Biochemist: The target is a bacterial flavodoxin: MIGVIYWSGTGNTQAMAEAIGKGIADAGQEVVVKSVSEISADEAAAFDKLALGCADMGAEQLEEMEFQPFYEALEPKLSGKKVILFGSYGWGGTWLEEWADHVRAAGGEIVADNLPVFGAPDDAALADCEGCGKTLAGA

The starting antibody Fv is: VH: EVTLKESGPALVKPTQTLTLTCTFSGFFSSIGIPVVGWIRQPPGKALEWLANIYGADKKYYNPSLKNRLTISKDTSKNQVVLTMTNMDPVDTATYYCARKKLFTLAVWGQGTMVTVSS VL: DIQMTQSPSSLSASVGDRVTITCLASEDIFRRLAWYQQKPGKAPKLLIYAAIILKSGVPSRFSGSGSGTDYTLTISSLQPEDFATYYCQQSRSDPYTFGGGTKVEIK

This is the structural model for those sequences.
Amino acid sequence: MIGVIYWSGTGNTQAMAEAIGKGIADAGQEVVVKSVSEISADEAAAFDKLALGCADMGAEQLEEMEFQPFYEALEPKLSGKKVILFGSYGWGGTWLEEWADHVRAAGGEIVADNLPVFGAPDDAALADCEGCGKTLAGA
Amino acid sequence: EVTLKESGPALVKPTQTLTLTCTFSGFFSSIGIPVVGWIRQPPGKALEWLANIYGADKKYYNPSLKNRLTISKDTSKNQVVLTMTNMDPVDTATYYCARKKLFTLAVWGQGTMVTVSS
Amino acid sequence: DIQMTQSPSSLSASVGDRVTITCLASEDIFRRLAWYQQKPGKAPKLLIYAAIILKSGVPSRFSGSGSGTDYTLTISSLQPEDFATYYCQQSRSDPYTFGGGTKVEIK
């Protein structure tokens, strides 16, 4: 079973999460797609494979009220897990690469290219999300 | 890239309130504000973190100084403001503001020296 | 609060020497550690994040290592421009606390 867990301010990152989940399901794997408000870090830590998504809201940060506390509790438990990162952004756009470095430092394996999307995802970006879901399922 | 500059008085008398302003530029988005921290360094001594402020008004303070510190932001002026009450000569230090990116202080201002003396 | 104990507090070394600076956290910080370089009269500059990742533009003679509570900054061949004070900082939990610093002096 694979977890797709996200925080979304305007729905852009939610749309990406749903597309990733569709890619995983189309690849024949069981998937849970949940907002960070719907799952605990301990529950998320039970998945061997994770897609983690956070809109940066233009600040180049994890969202500070819900996602950051969730991720800080999850990060020590990432060793041995296969991970992809995604998110929509309004400015900058390079922070996902730095986030991936922290995942790797914690012992997680990044198994597909990070999925930064400026603003609302178009059909091509959603297709890329589906493809990354298939990659995570087969990893 | 974001740049930051500290401003404020070079000299403060004991018991007065210090007000420092961090002015930032090069960062513009729909939410408008970088995550900013304040750090001080007494002459010849180690760095001491003071406070952080996030875009959603979440604020963190050094617990040993919490009752003396207030951090706020003014998005219309691209500024973050730190106040520190009841200044004492031991508070003499260079005060820095820095932009937090993820888990690090990625960009620092040049610092402003504040001397607390009668 | 997480306390960061940095050692040594100062050292003297010659150009070309291998220099090692140690930072000990009071609890596991899961590689949430940064290293900063500060030259006299200047603001600190980020060198390494996530304990081991070299920031872009930093010379490859700098490296970070460690996990758990024990972390190390290494300068493989000390250069004249490397004399400075070095600080570690944990970012596992607020407040993000600094080590006491290590002053590196060139003989």

Where does it sit?

Structural biologist: VH meets the target loop spanning M57 to E64 and reaches helical residues including Y71, W95, E98, W99 and H102. VL lies against target E72, E75, P76, D101 and A105. Every structure and outcome here is computed, with no experimental confirmation. Numbering is sequential along each chain, and binder residues carry VH or VL.

Biochemist: Is VH F103Y/VL R31V predicted to bind worse than the start?

Structural biologist: Yes, far worse. VH F103 nestles against target L62, Y71 and H102, while VL R31 hydrogen-bonds to the target's A105 backbone. Burying a hydroxyl or losing that bond could be costly, but the variant cannot be placed reliably, and the two effects are inseparable.

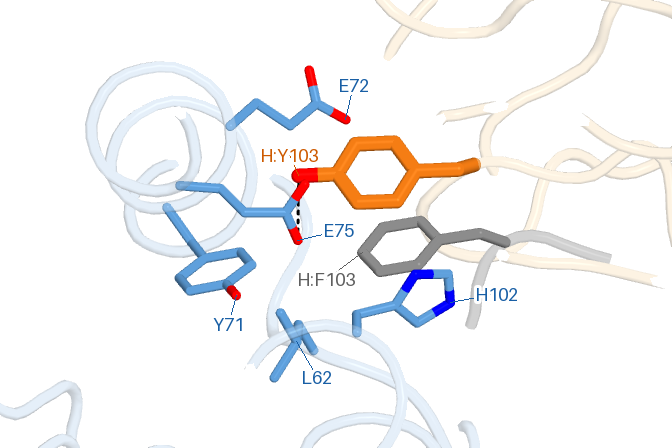
VH F103Y beside target L62, Y71, E72, E75 and H102, with the old side chain gray, the new one orange and target residues blue. Here and below, any dashes link polar atoms that lie close in one sampled model; the text counts only contacts that most of the models share.

Biochemist: Is VL I53L/R92N expected to bind better, worse or the same?

Structural biologist: Much worse. VL I53 originally touches target D101, and VL R92 hydrogen-bonds to the target's E72 backbone. Asparagine may be too short for that bond, though the variant's placement is uncertain and the leucine could also contribute.

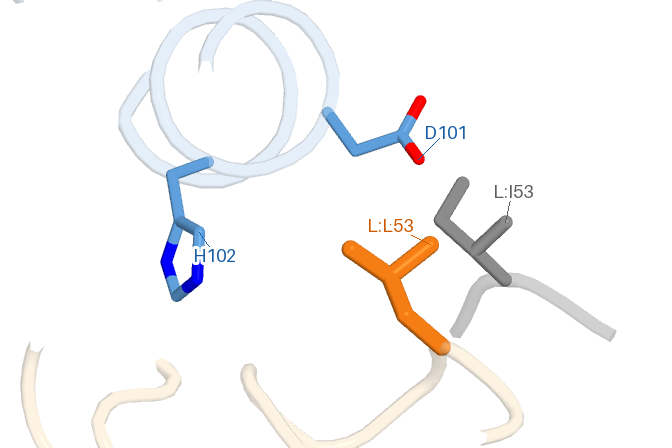
VL I53L beside target D101 and H102.

Biochemist: Does VL F30Y retain less predicted affinity?

Structural biologist: No, about the same. Either ring rests on target P76, so the hydroxyl seems to add little. The starting design remains the current lead.

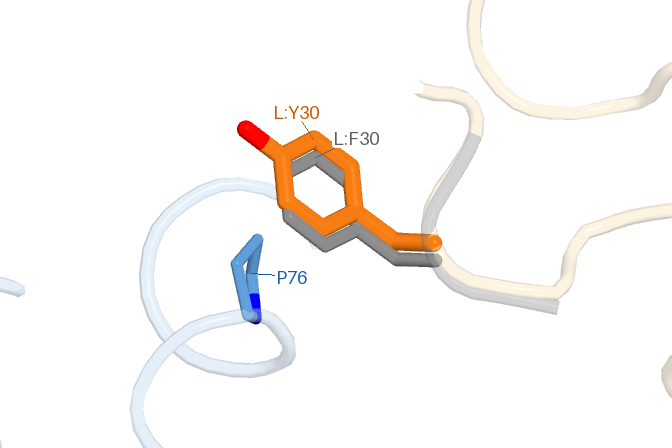
VL F30Y beside target P76.

Biochemist: Is predicted binding lost with VH K101R/VL F30Y?

Structural biologist: Yes, it declines. VH R101 keeps lysine's salt bridges to target E60 and E98 and its hydrogen bond to T94, but loses the packing against W95. VL Y30 still touches target P76 and is neutral alone, which suggests the broader arginine tip fits this spot less well.

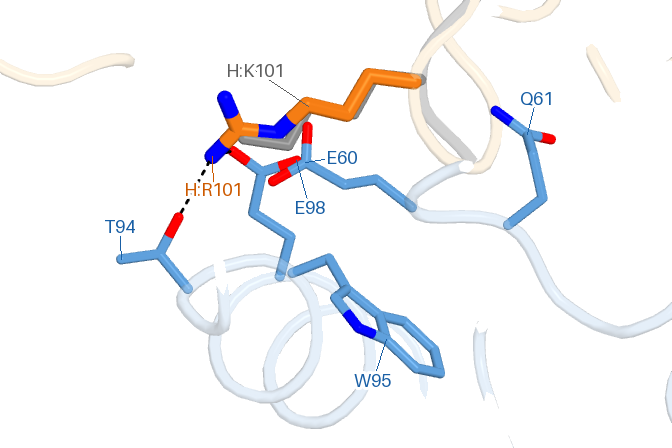
VH K101R among target E60, Q61, T94, W95 and E98.

Biochemist: Is VH L102Y modelled as a worse binder than the current lead?

Structural biologist: Yes, by a wide margin. VH L102 tucks among target L62, W95, E98 and W99, with a backbone-to-backbone hydrogen bond to E60. Tyrosine is plausibly too bulky for that space, although no dependable arrangement emerges to confirm it.

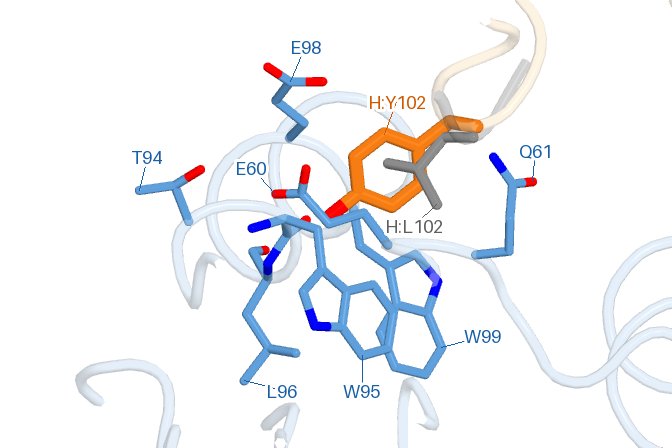
VH L102Y, overlaid on the earlier design's pose, near target E60, W95, E98 and W99.

Biochemist: How does VH F27S compare in predicted binding?

Structural biologist: It is far worse. The VH F27 ring covers target G58, A59 and W91. Small, polar serine probably cannot replace that surface or support the binder loop in the same way, but its own contacts are unresolved.

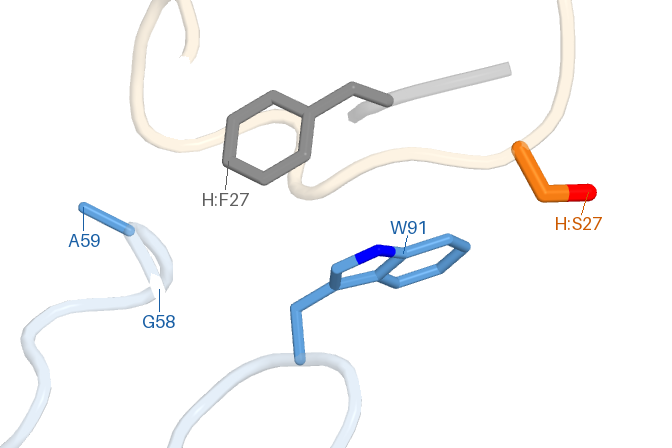
VH F27S, overlaid on the earlier design's pose, near target G58, A59 and W91.

Biochemist: Does VH F28M/VL R92L hold less computed affinity?

Structural biologist: Yes, much less. VH F28 only grazes target W91, whereas leucine cannot reproduce the side-chain hydrogen bond from VL R92 to the target's E72 backbone. That makes the arginine's loss a suspect, but the mutations come together and yield no trustworthy complex.

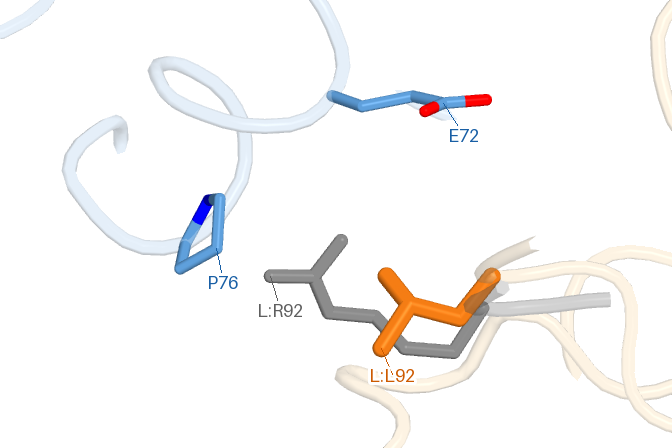
VL R92L beside target E72 and P76.

Biochemist: Is binding predicted to fall with VH K100R?

Structural biologist: No, it rises, and this becomes the current lead. The backbone hydrogen bond to target Q61 stays, lysine's side-chain bond to it goes, and VH I31 gains contact with target G90. Arginine may suit the acidic surroundings, but those contacts do not clearly explain the gain.

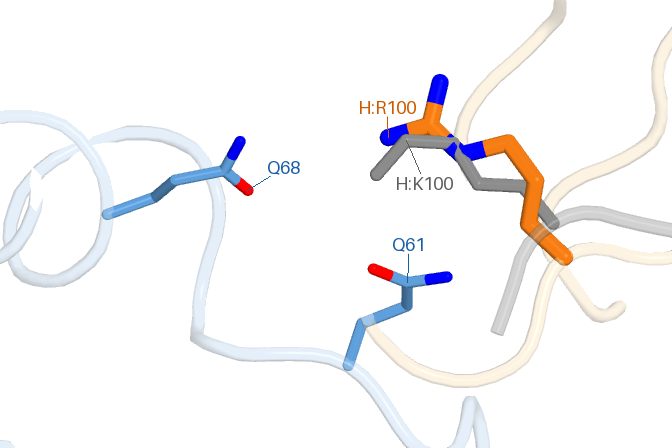
VH K100R beside target Q61 and Q68.

Biochemist: On that background, is VH I31Y predicted to be better, worse or the same?

Structural biologist: About the same, so it is not kept. Isoleucine touches target G58 and G90, while tyrosine keeps only G90. Elsewhere, VH K58 gains packing against target E64. The larger ring seems tolerated without offering any net advantage.

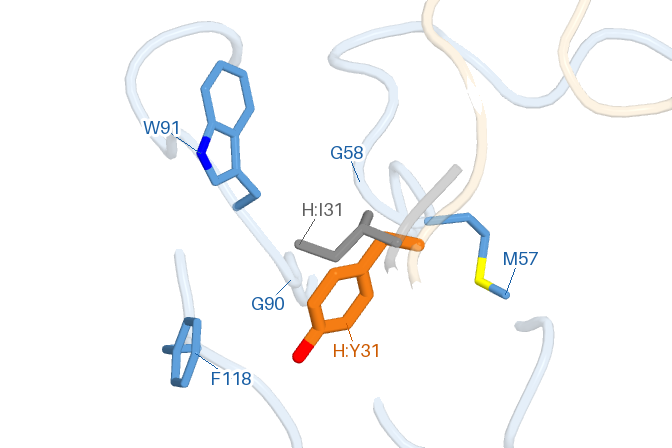
VH I31Y among target M57, G58, G90, W91 and F118.

Biochemist: Is VH A56S/VL R92W expected to bind worse than the current lead?

Structural biologist: Yes, far worse. VH S56 keeps alanine's contacts with target E64, adding a hydrogen bond there and packing against M65. VL W92 leans on target P76, giving up arginine's hydrogen bond and salt bridge to E72, and VH I31 leaves target G90. The E72 losses plausibly outweigh anything serine adds.

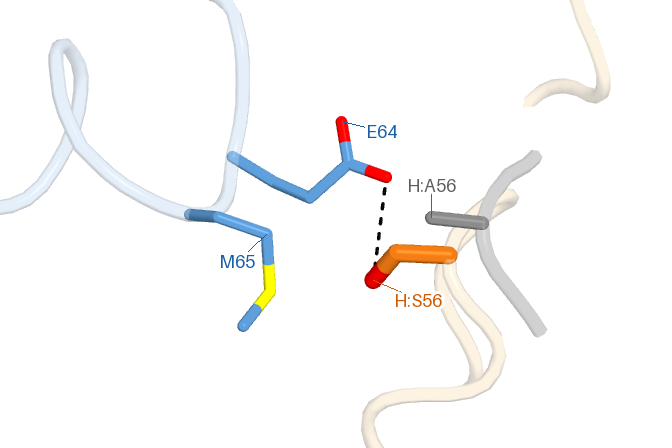
VH A56S beside target E64 and M65.

Biochemist: Does VH G55H retain less modelled affinity?

Structural biologist: No, roughly the same, and the current lead stands. Glycine's glancing contact with target E64 becomes a hydrogen bond from the binder backbone, while VH I31 loses target G90. The histidine ring itself appears to contribute little.

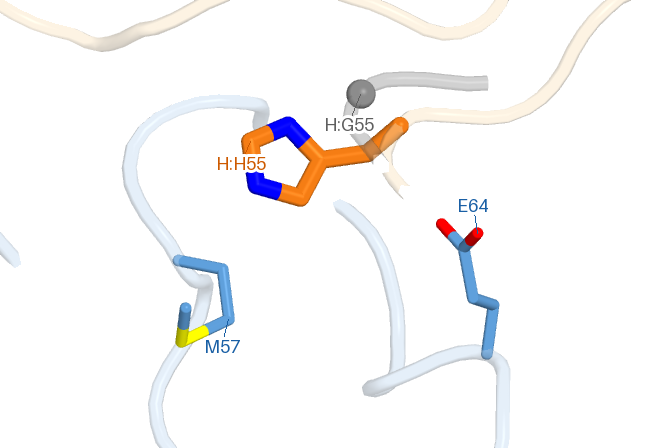
VH G55H beside target M57 and E64.

Biochemist: Is predicted binding lost with VL R92T alone?

Structural biologist: Yes, it drops sharply. Threonine scarcely reaches target E72, losing both the salt bridge and the bond to its backbone. VH I31 and VH F103 also lose target G90 and L62, respectively. New hydrogen bonds from VH R100 to target Q68 and VL R32 to target E72 do not compensate. This isolates VL R92, and a need for its long, positive side chain would fit the asparagine, leucine and tryptophan variants too.

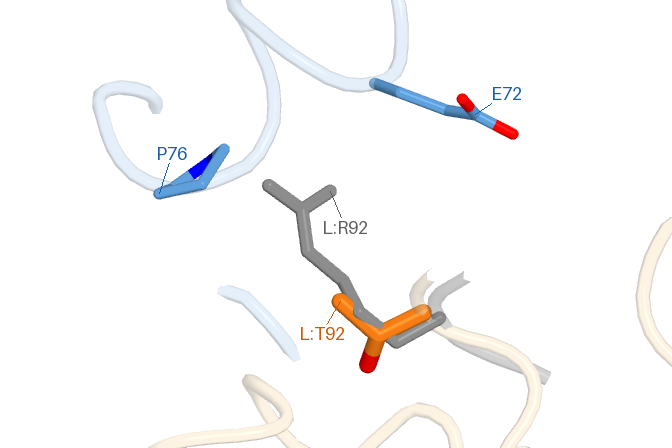
VL R92T beside target E72 and P76.

Biochemist: Is VH P34G a worse binder in the predictions?

Structural biologist: No, it is better and becomes the current lead. Proline makes no lasting target contact, glycine merely brushes target A59, and VH I31 loses target G90. Contacts therefore explain little. Replacing rigid proline with flexible glycine may let the binder loop settle more comfortably.

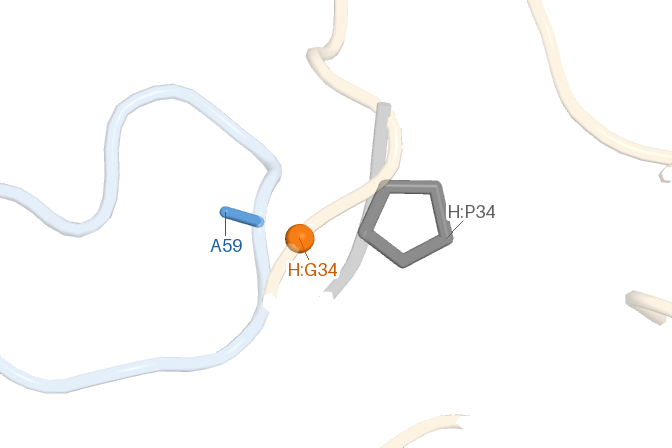
VH P34G beside target A59.

Biochemist: Does adding VH G32K/VL I53V leave expected binding better, worse or the same?

Structural biologist: Better, and both are carried forward. Where glycine has no stable contact, VH K32 lies against target G58 and makes a backbone-to-backbone hydrogen bond with it. VL V53 touches target D101 as isoleucine does, while VH K101 loses its salt bridge to target E60. The new backbone pairing is a plausible source of the gain, but neither mutation is tested alone.

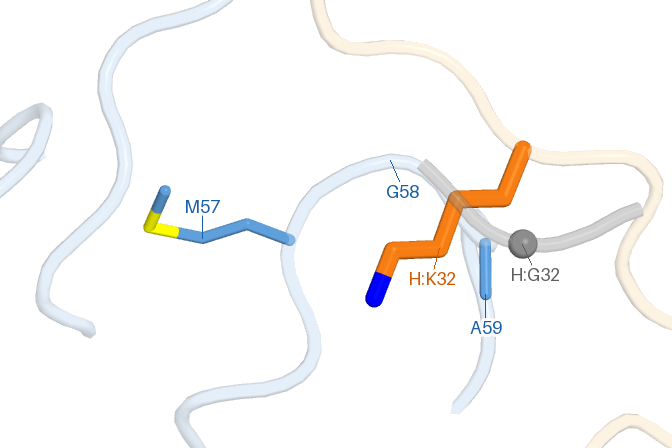
VH G32K beside target M57, G58 and A59.

Biochemist: Does VH K58L/VL R32S retain less predicted affinity than this current lead?

Structural biologist: No, about as much, and neither is kept. VH L58 makes fuller contact with target E64 than lysine does. VL S32 trades arginine's salt bridges to target E72 and E75 for a hydrogen bond to E75. Neighbours may compensate, since VL R92 switches its salt bridge from target E72 to E75, which VL F30 now also touches.

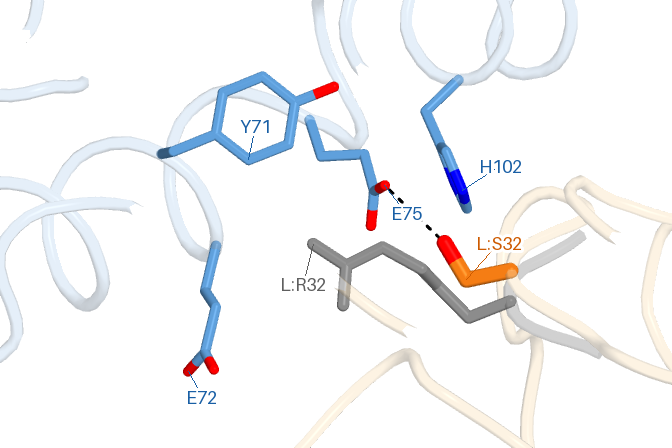
VL R32S among target Y71, E72, E75 and H102.

Biochemist: Is computed binding lost with VH Y54A?

Structural biologist: No, it is essentially preserved, and the current lead stays. Tyrosine rests against target E64, which alanine hardly reaches, and VH A56 loses its packing there too. Covering this glutamate with nonpolar surface apparently matters little.

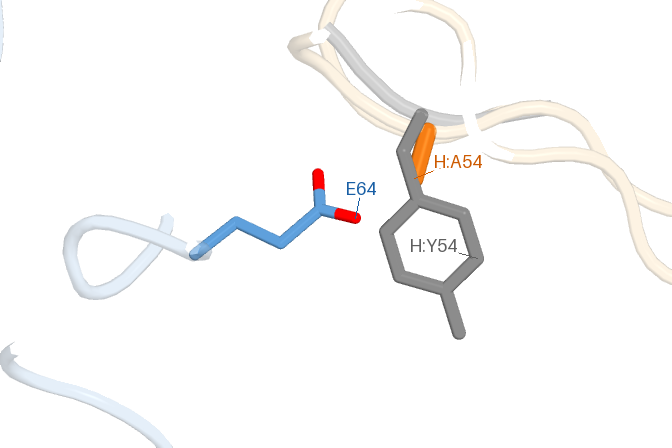
VH Y54A beside target E64.

Biochemist: Is VL R31K predicted to bind worse?

Structural biologist: No, the two are comparable, so arginine stays. Lysine keeps the packing against target A105 but loses the hydrogen bond to its backbone, while VH K32 gains contact with target A59. That hydrogen bond looks dispensable, at least while a long, positive side chain remains.

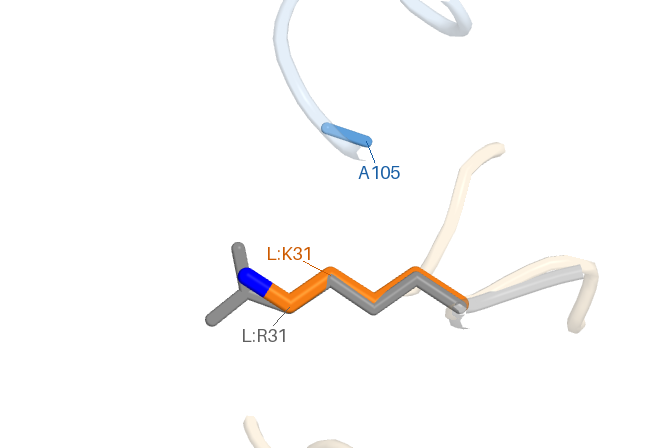
VL R31K beside target A105.

Biochemist: Which design ranks highest overall?

Structural biologist: The one carrying VH G32K/P34G/K100R and VL I53V, which is predicted to bind far better than the start, with a confidently modelled interface. Its sequence is: VH: EVTLKESGPALVKPTQTLTLTCTFSGFFSSIKIGVVGWIRQPPGKALEWLANIYGADKKYYNPSLKNRLTISKDTSKNQVVLTMTNMDPVDTATYYCARRKLFTLAVWGQGTMVTVSS VL: DIQMTQSPSSLSASVGDRVTITCLASEDIFRRLAWYQQKPGKAPKLLIYAAIVLKSGVPSRFSGSGSGTDYTLTISSLQPEDFATYYCQQSRSDPYTFGGGTKVEIK

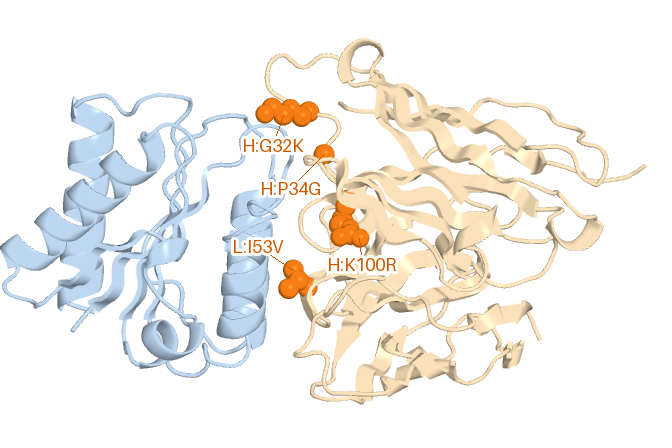
The whole final complex, with the target pale blue, the binder pale orange and side chains that differ from the start as orange spheres.

Biochemist: What does this target want from a binder?

Structural biologist: The predictions favor a hydrophobic centre bordered by positive charges. VH L102 sits against target L62 and W99, and VH F103 against target L62, Y71 and H102. Around them, they favor arginine at VL 92 for target E72, lysine at VH 101 for target E98 and W95, and arginine at VH 100 beside target Q61. VH R99 pairs with target E60, though it is never varied.

Near target G58 and A59, they favor glycine at VH 34 and lysine at VH 32, the latter tested only alongside VL I53V. Phenylalanine at VH 27 is strongly preferred to serine in the starting design, although it is not among the final contacts.

VH 31, 54 and 55 and VL 30 and 31 each tolerate the single substitution tried, so a contact gained or lost there need not change predicted affinity. The predictions argue most clearly against replacing VL R92, putting tyrosine at VH 102 or shrinking VH F27 to serine, and more tentatively against adding a hydroxyl to VH F103.